# A nanobody against a nucleotidyltransferase domain

A lone tyrosine sits on a helix of the target, a nucleotidyltransferase domain-containing protein from Eubacteriales. The site around it takes in a largely polar loop, a strand and several aspartates.

Target sequence: MNVNSFNKEIDYIKKQLIEKFNPKEIILFGSVAKGIFREDSDIDLCIIKDTMNKRELLTNIYVNIESNIPFDLVLYTNEEWNNCINDKSSFAYSIINTGVKIYG

Starting nanobody: EVQLVESGGGLVQAGGSLRLSCAASGFTSGTRNMGWYRQAPGKQRVVVASIFGMGITDYPDSVKGRFTISRDNAKNTVYLQMNSLKPEDTAVYYCAKIRSVPSPENNHWGQGTQVTVSS

A model of the two together, with the target as the first chain:
């Protein structure tokens, strides 16, 4: 699998997320964001979107988004994101410092 | 090399229970989206349980409350607990490493295990 196939699939997932869920931001992270493309690589996405029920929103995204490449999600509300990105020990800090913002 | 090996299928009377196991190798299943699908004769393969990151689970209404997906990360194994089984649950059950729930054709699949529920 080459970089063009990954970029095409990331764009396909991104368009569906925007259309169906209207997130504030989408950040690509993990190995693909670092330019490491293996045949078994997953697409790791961080979604920033306010919700009263994070579990329900994540479930709805997983069951409604089509993809030819496996994807994994983390979800932050705006308040959570802003609080976590300043904590060097948080996962959000790693995402914002090593990821690629692809929307927002 | 992703491998998924299902076990635990068999013949059971209606109202009974079975627990299916899916031993995964070639990847860490605890960090991936995993699921159980089933295929009855002459029908399409359909999802009956999904487990996503952060332990999020989902089930279609036809099995909700009766089926439970879980995982034991120390054993790299995914389970399907099936309770209150009905004859319409008769199918071949497949473990899957999920690429996309609505587009299952590119999932990695096990070989399947037969579940037969007698009336």
């Amino acid at each position: 699998m080459n970089v063009n196939s990954f970029n095409k699939e990331i764009d396909y997932i991104k368009k569906q997320l925007i259309e169906k869920f209207n997130p504030k931001e989408i950040i690509l992270f993990g190995s693909v964001a670092k330019g490491i493309f293996r045949e078994d690589s997953d697409i790791d996405l961080c979604i920033i979107k306010d919700t009263m029920n994070k579990r329900e929103l994540l479930t709805n995204i997983y069951v409604n988004i089509e993809s030819n490449i496996p994807f994994d999600l983390v979800l932050y509300t705006n308040e959570e994101w802003n609080n976590c990105i300043n904590d060097k020990s948080s996962f959000a800090y790693s995402i914002i410092n090593t990821g690629v913002k692809i929307y927002g | 090399e992703v491998q998924l090996v299902e076990s635990g299928g068999g013949l059971v009377q209606a109202g009974g229970s079975l627990r299916l196991s899916c031993a995964a190798s070639g990847f860490t299943s605890g960090t991936r989206n995993m699921g159980w699908y089933r295929q009855a004769p002459g029908k399409q393969r359909v999802v009956v349980a999904s487990i996503f990151g952060m332990g999020i689970t989902d089930y279609p209404d036809s099995v909700k409350g009766r089926f439970t997906i879980s995982r034991d990360n120390a054993k790299n194994t995914v389970y399907l607990q099936m309770n209150s089984l009905k004859p319409e649950d008769t199918a071949v059950y497949y473990c899957a490493k999920i690429r996309s729930v609505p587009s299952p054709e590119n999932n990695h699949w096990g070989q399947g295990t037969q579940v037969t529920v007698s009336s």

Numbering is sequential along each chain, not by antibody convention. The binder's CDR2 lies along the helix bearing that tyrosine, Tyr62. CDR3 follows the target loop from Ile65 to Pro70, and CDR1 reaches target Asp42.

All structures and outcomes here are computed, and none is confirmed by experiment. Each variant is made from, and compared with, the parent, meaning the best design so far.

## 1. T57F/S100Q

Binder Thr57 grazes target Arg55, while Ser100 hydrogen-bonds to the target backbone at Ile65 and Ser67. Carrying T57F/S100Q, the nanobody is predicted to bind far worse than the parent. No reliable pose emerges, and either larger side chain could be responsible.

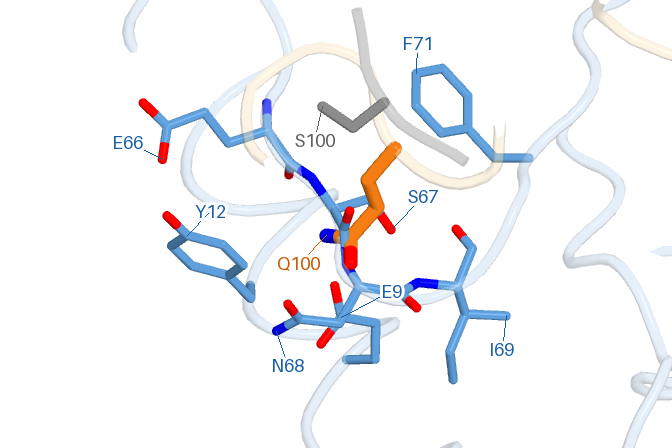
S100Q laid onto the parent's pose, with the old side chain gray, the new one orange and target residues, including Glu66 and Ser67, blue. Throughout, dashed lines are the polar contacts of just the one model drawn; the text counts only contacts that most of the models share.

## 2. R32K/T57F/S100K

Binder Arg32, salt-bridged to target Asp42, changes along with the peripheral Thr57 and the loop-binding Ser100. Predicted affinity for this variant is compromised. Lysine keeps the charge at 32, but the uncertain pose leaves the cause open.

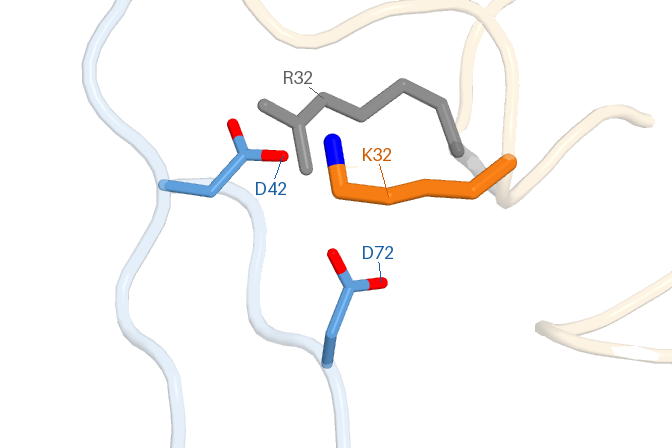
R32K overlaid on the parent's pose, near target Asp42 and Asp72.

## 3. T57Y/V101I

Consider T57Y/V101I, which enlarges binder Thr57, at the fringe of target Arg55, and Val101, which rests on target Val63. The pair hurts predicted binding. Crowding is possible, though there is no dependable pose to show it.

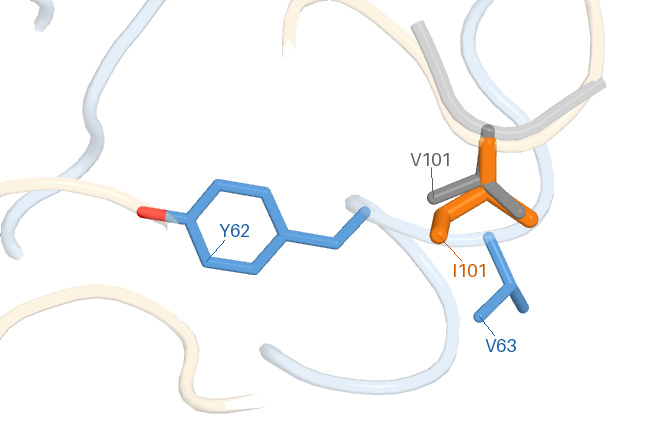
V101I beside target Tyr62 and Val63.

## 4. S103L

Binder Ser103 scarcely reaches target Glu66. Here S103L raises predicted binding greatly, and the variant becomes the parent. Leucine lies against Glu66, probably covering the hydrocarbon part of that side chain. This apparently outweighs losses elsewhere, including binder Ser100's hydrogen bond to target Ile65.

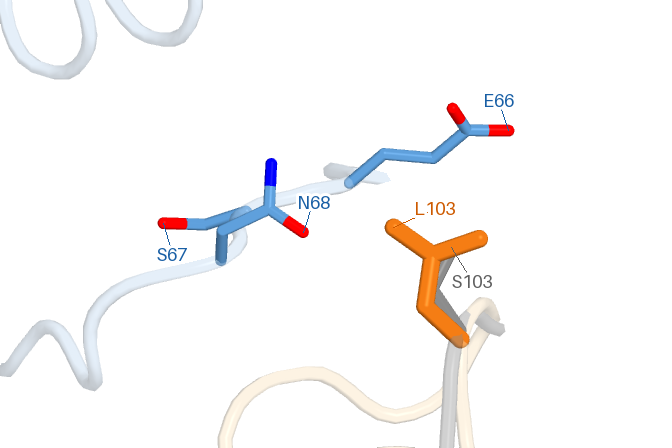
S103L beside target Glu66, Ser67 and Asn68.

## 5. M54R

Binder Met54 brushes target Arg55 and Leu73. As a result of M54R, predicted affinity falls. The arginine forms a salt bridge with target Asp72 and meets Val74 and Phe91, but binder Phe52 loses target Val63 and binder Ile56 loses target Thr59. The new contacts may come at the expense of the fit on the helix.

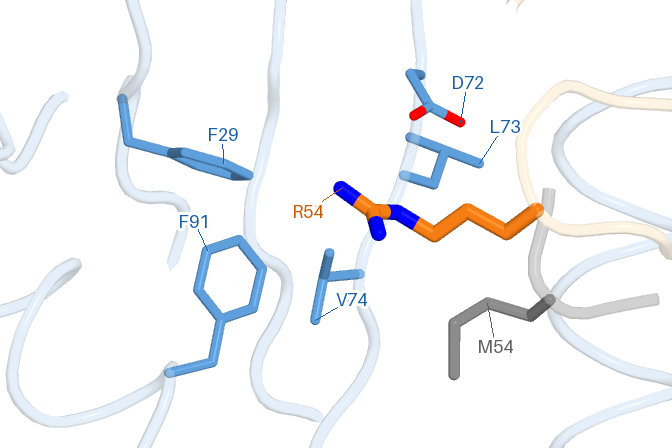
M54R among target Asp72, Val74 and Phe91.

## 6. F52I/G55E/I56V

Binder Phe52 covers target Tyr62 and Val63, Gly55 bonds through its backbone to target Arg55, and Ile56 rests on target Leu58 and Thr59. Carrying F52I/G55E/I56V, the nanobody is expected to bind far worse. Its placement is uncertain; smaller hydrophobic side chains and the loss of glycine are both plausible causes.

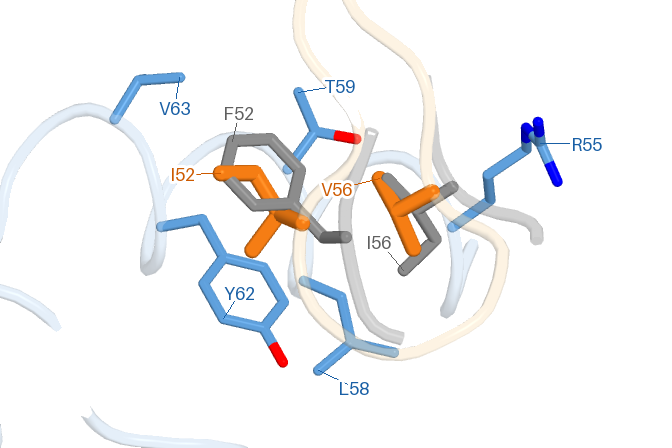
I56V and F52I overlaid on the parent's pose, along target Leu58, Thr59, Tyr62 and Val63.

## 7. G55A

Binder Gly55, with its backbone hydrogen bond to target Arg55, now changes alone. Predicted affinity for G55A is severely compromised. The bond survives and binder Ser100 regains its bond to target Ile65, so the contacts do not explain the drop. CDR2 may need a backbone conformation that only glycine adopts easily.

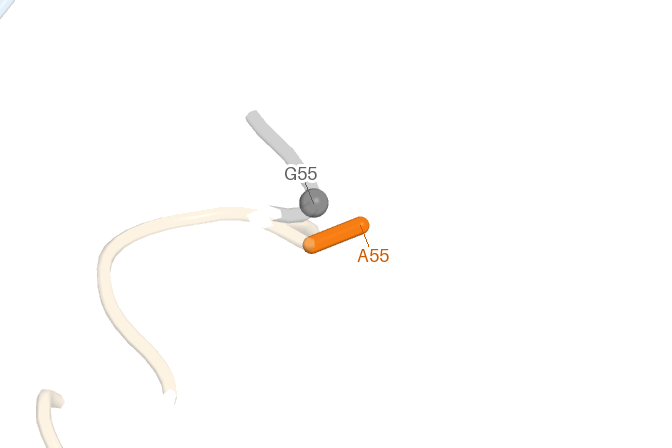
G55A, with no target residue close enough to draw.

## 8. R99K/S100N/N106G

Binder Arg99 bonds to the backbone of target Asn68 and leans on Pro70, Ser100 bonds to that of target Ser67, and Asn106 skims target Asn68. Take R99K/S100N/N106G together: they hurt predicted binding badly. No credible pose results, perhaps because backbone hydrogen bonds depend closely on side-chain length and shape.

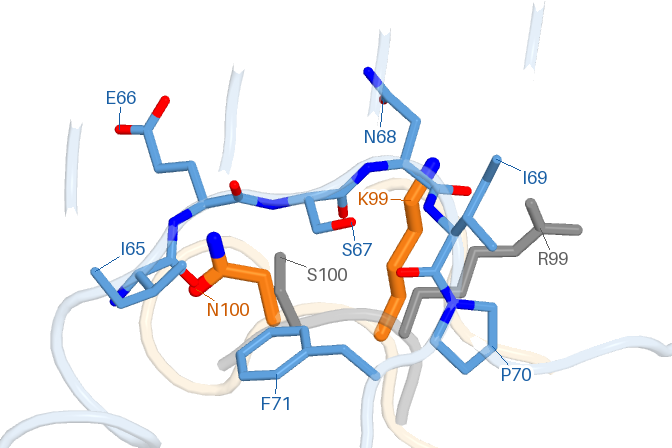
R99K and S100N overlaid on the parent's pose, along target Ile65 to Phe71.

## 9. R32H/T57Q/L103Y

Binder Arg32 engages target Asp40 and Asp42, Thr57 grazes the target helix, and Leu103 covers target Glu66. Here R32H/T57Q/L103Y sharply lowers predicted binding and leaves the pose unresolved. Histidine, shorter and mostly neutral, would replace the salt bridge poorly, but its share cannot be separated.

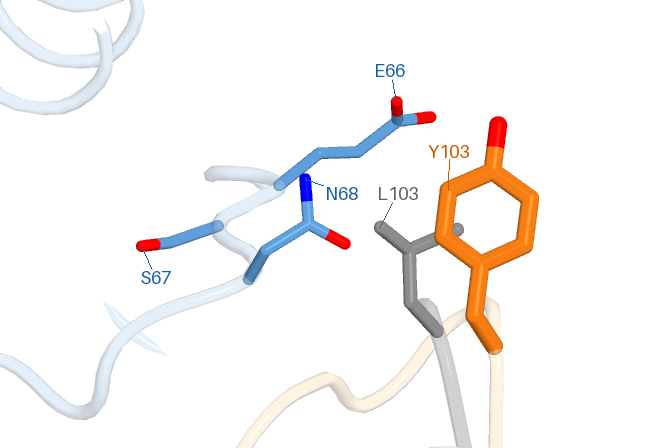
L103Y overlaid on the parent's pose, near target Glu66 to Asn68.

## 10. N33Q/T57V/R99Y

Binder Asn33 hydrogen-bonds to the backbone of target Phe71, Thr57 skirts the helix, and Arg99 contacts target Asn68 and Pro70. As a result of N33Q/T57V/R99Y, predicted affinity is gained, and all three edits carry forward.

Gln33 keeps the hydrogen bond and, being longer, also reaches target Tyr62. Tyr99 lies on target Ile69 and Pro70, while Val57 stays marginal. Binder Arg32 adds a salt bridge to target Asp72, and Met54 settles on target Leu58 and Val74. Broader nonpolar contact may explain the gain, though no single edit can claim it.

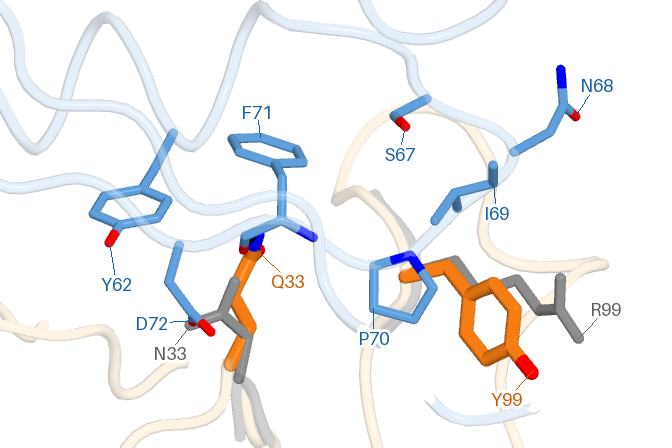
R99Y and N33Q with target Tyr62, Ile69, Pro70 and Phe71.

## 11. Y99V

Binder Tyr99 rests on target Ile69 and Pro70. Carrying Y99V, the nanobody is predicted to bind far worse than the parent and has no reliable pose. This parent seems to depend on the surface that the ring covers.

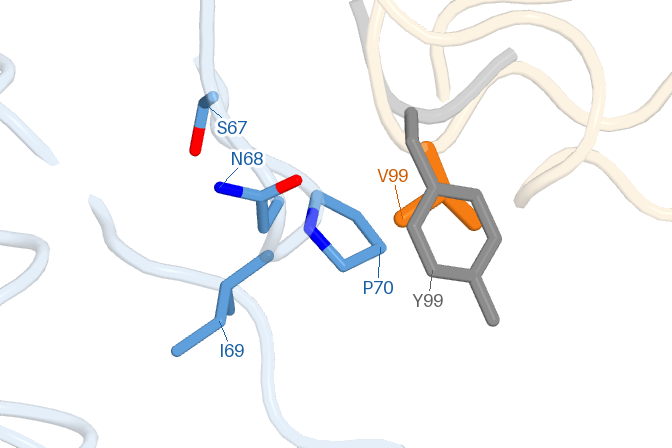
Y99V overlaid on the parent's pose, near target Ile69 and Pro70.

## 12. M54R/V57T/Y99V

Binder Met54 touches target Leu58 and Val74, Val57 brushes the helix, and Tyr99 covers target Ile69 and Pro70. Predicted affinity for M54R/V57T/Y99V is heavily compromised. The pose is uncertain, but M54R and Y99V have each been unfavorable alone, so both may contribute.

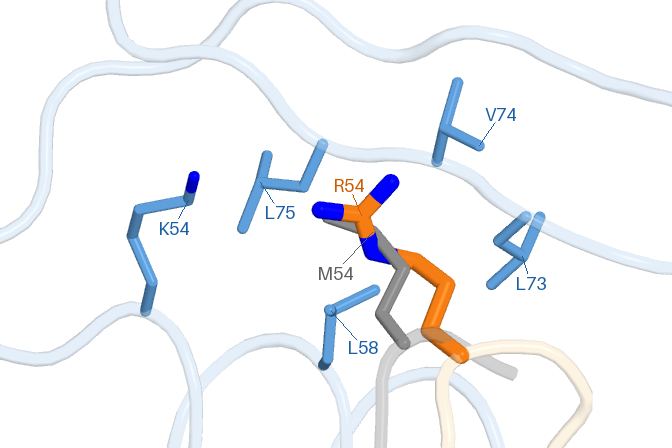
M54R overlaid on the parent's pose, near target Leu58 and Val74.

## 13. D58Y/Y99V

Turn to D58Y/Y99V, which replaces binder Asp58, against target Thr59, and Tyr99, against target Ile69 and Pro70. The pair helps predicted binding and gives the new parent.

Tyr58 spans target Thr59 and Val63, Val99 fits against target Asn68 to Pro70, and Leu103 extends to target Ser67, although binder Arg32 and Met54 shed some contacts. Only D58Y separates this design from variant 11, so it earns the credit. An aromatic ring probably suits this uncharged patch of helix better than a carboxylate, making the ring at 99 dispensable.

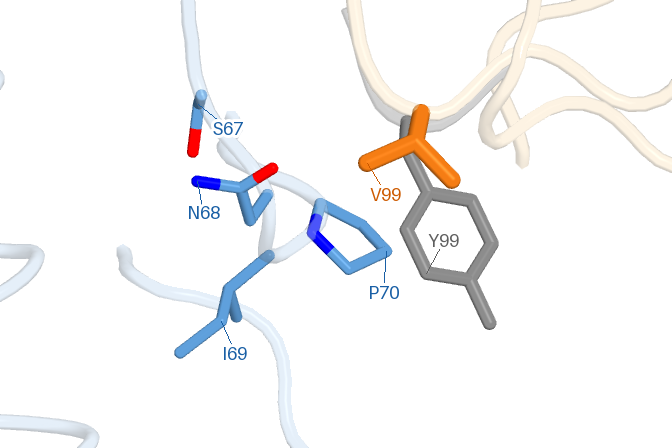
Y99V beside target Asn68, Ile69 and Pro70.

## 14. P102R

Binder Pro102 nestles against target Val63 to Glu66, where helix becomes loop. Here P102R greatly lowers predicted binding, and no trustworthy pose remains. A long, flexible arginine probably supplies neither proline's compact fit nor its restraint on CDR3.

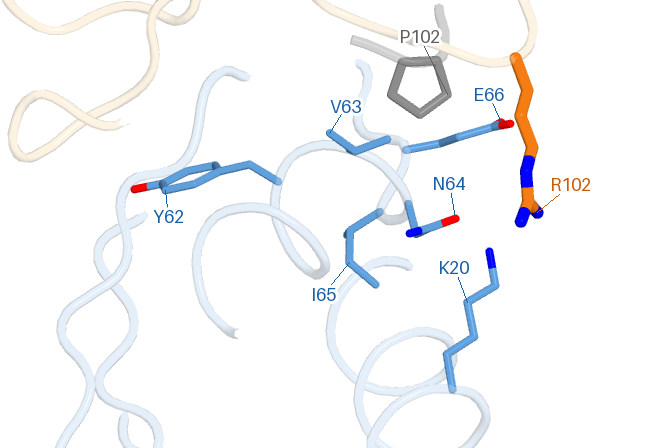
P102R with target Val63, Asn64, Ile65 and Glu66.

## 15. R32Q/L103V

Binder Arg32 holds target Asp40 and Asp42, and Leu103 lies across target Glu66 and Ser67. As a result of R32Q/L103V, much predicted affinity is lost. With the pose in doubt, either the missing charge or valine's shorter reach could be the cause.

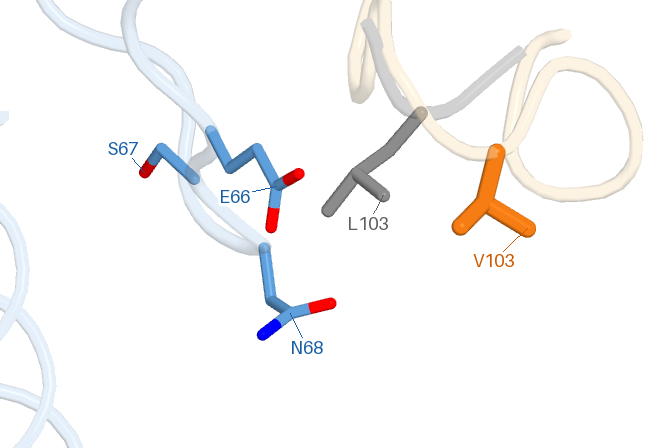
L103V overlaid on the parent's pose, near target Glu66 and Ser67.

## 16. V57I/S100Q/P102A

Binder Val57 skims target Thr59, Ser100 bonds to the backbone of target Ser67, and Pro102 hugs the helix end. Carrying V57I/S100Q/P102A, the nanobody is expected to bind far worse. Ile57 stays marginal and Gln100 bonds to the target backbone at Tyr62 and Ile65, but Ala102 hardly reaches target Val63, which binder Val101 also leaves. New hydrogen bonds apparently fail to repay the lost packing.

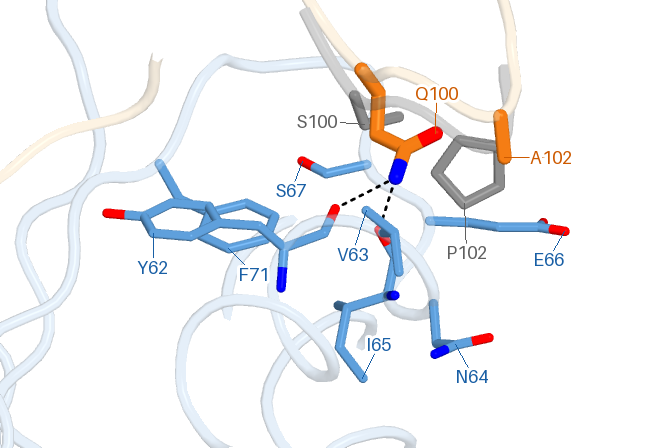
S100Q and P102A along target Tyr62 to Ser67.

## 17. R32Y

Binder Arg32 bonds to the backbone of target Asp40 and pairs with Asp42. Predicted affinity for R32Y is severely compromised, with no convincing pose. This isolated edit suggests that the acidic patch needs a long, positively charged partner.

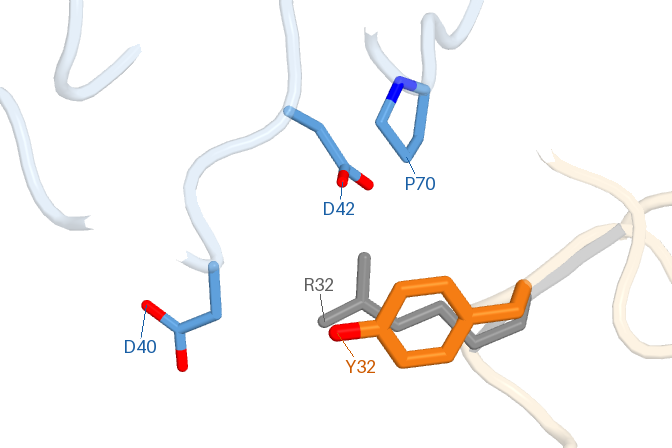
R32Y overlaid on the parent's pose, near target Asp40 and Asp42.

## 18. V99K

Consider V99K, where binder Val99 meets target Asn68, Ile69 and Pro70. It hurts predicted binding greatly. Lysine keeps Asn68 and Pro70 but misses Ile69, and binder Phe52 and Leu103 lose target Val63 and Ser67, respectively. A flexible, charged chain probably covers this nonpolar spot less well.

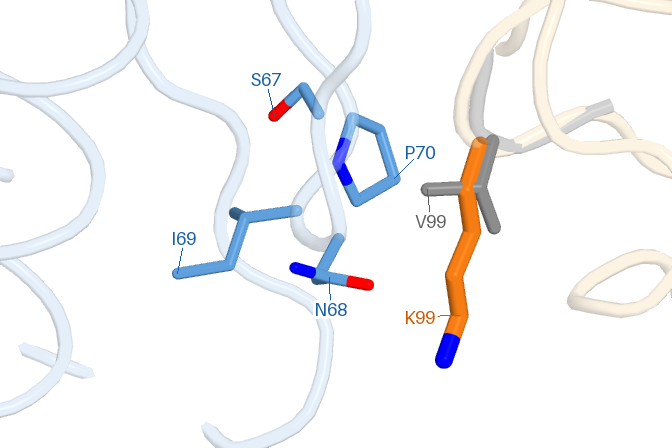
V99K beside target Asn68, Ile69 and Pro70.

## 19. Q33N/V99K/L103R

Binder Gln33 contacts target Tyr62 and Phe71, while Val99 and Leu103 line the target loop. Here Q33N/V99K/L103R lowers predicted binding. Asn33 loses target Tyr62 and Lys99 loses target Ile69, but Arg103 forms a salt bridge with target Glu66 and a hydrogen bond to Asn68. These bonds may explain why the drop is milder than for V99K alone, although L103R is not isolated.

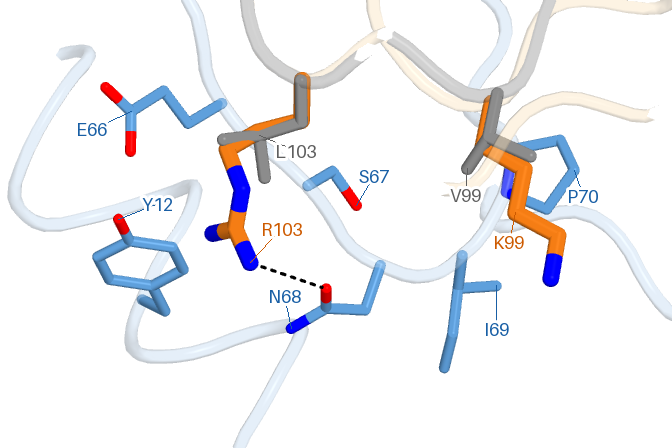
V99K and L103R along target Glu66 to Pro70.

## What the target wants

The best design is variant 13. It differs from the start by N33Q/T57V/D58Y/R99V/S103L and is predicted to bind far better.

Final sequence: EVQLVESGGGLVQAGGSLRLSCAASGFTSGTRQMGWYRQAPGKQRVVVASIFGMGIVYYPDSVKGRFTISRDNAKNTVYLQMNSLKPEDTAVYYCAKIVSVPLPENNHWGQGTQVTVSS

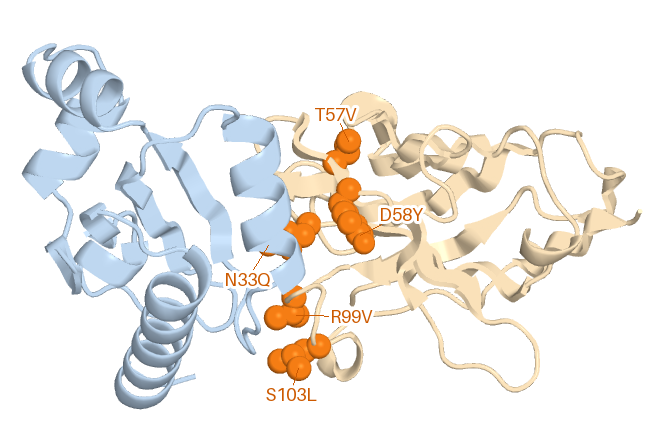
The final complex, with the target pale blue, the binder pale orange and side chains that differ from the start as orange spheres.

The predictions favor aromatic and aliphatic cover for the target helix, supplied by binder Phe52, Ile56, Tyr58 and Val101. Along the target loop they favor binder Pro102, Leu103 and an uncharged residue at 99, where valine succeeds only alongside Tyr58. The evidence for gains is clearest for Leu103 and Tyr58.

The favored polar anchors are binder Arg32, facing the aspartates, and Gln33 and Ser100, bonding to target backbone, though these last two positions are varied only in combination. Position 57 makes little contact. The predictions argue against replacing binder Arg32, Gly55 or Pro102, against arginine at 54 or lysine at 99, and against trading close packing for extra polar bonds.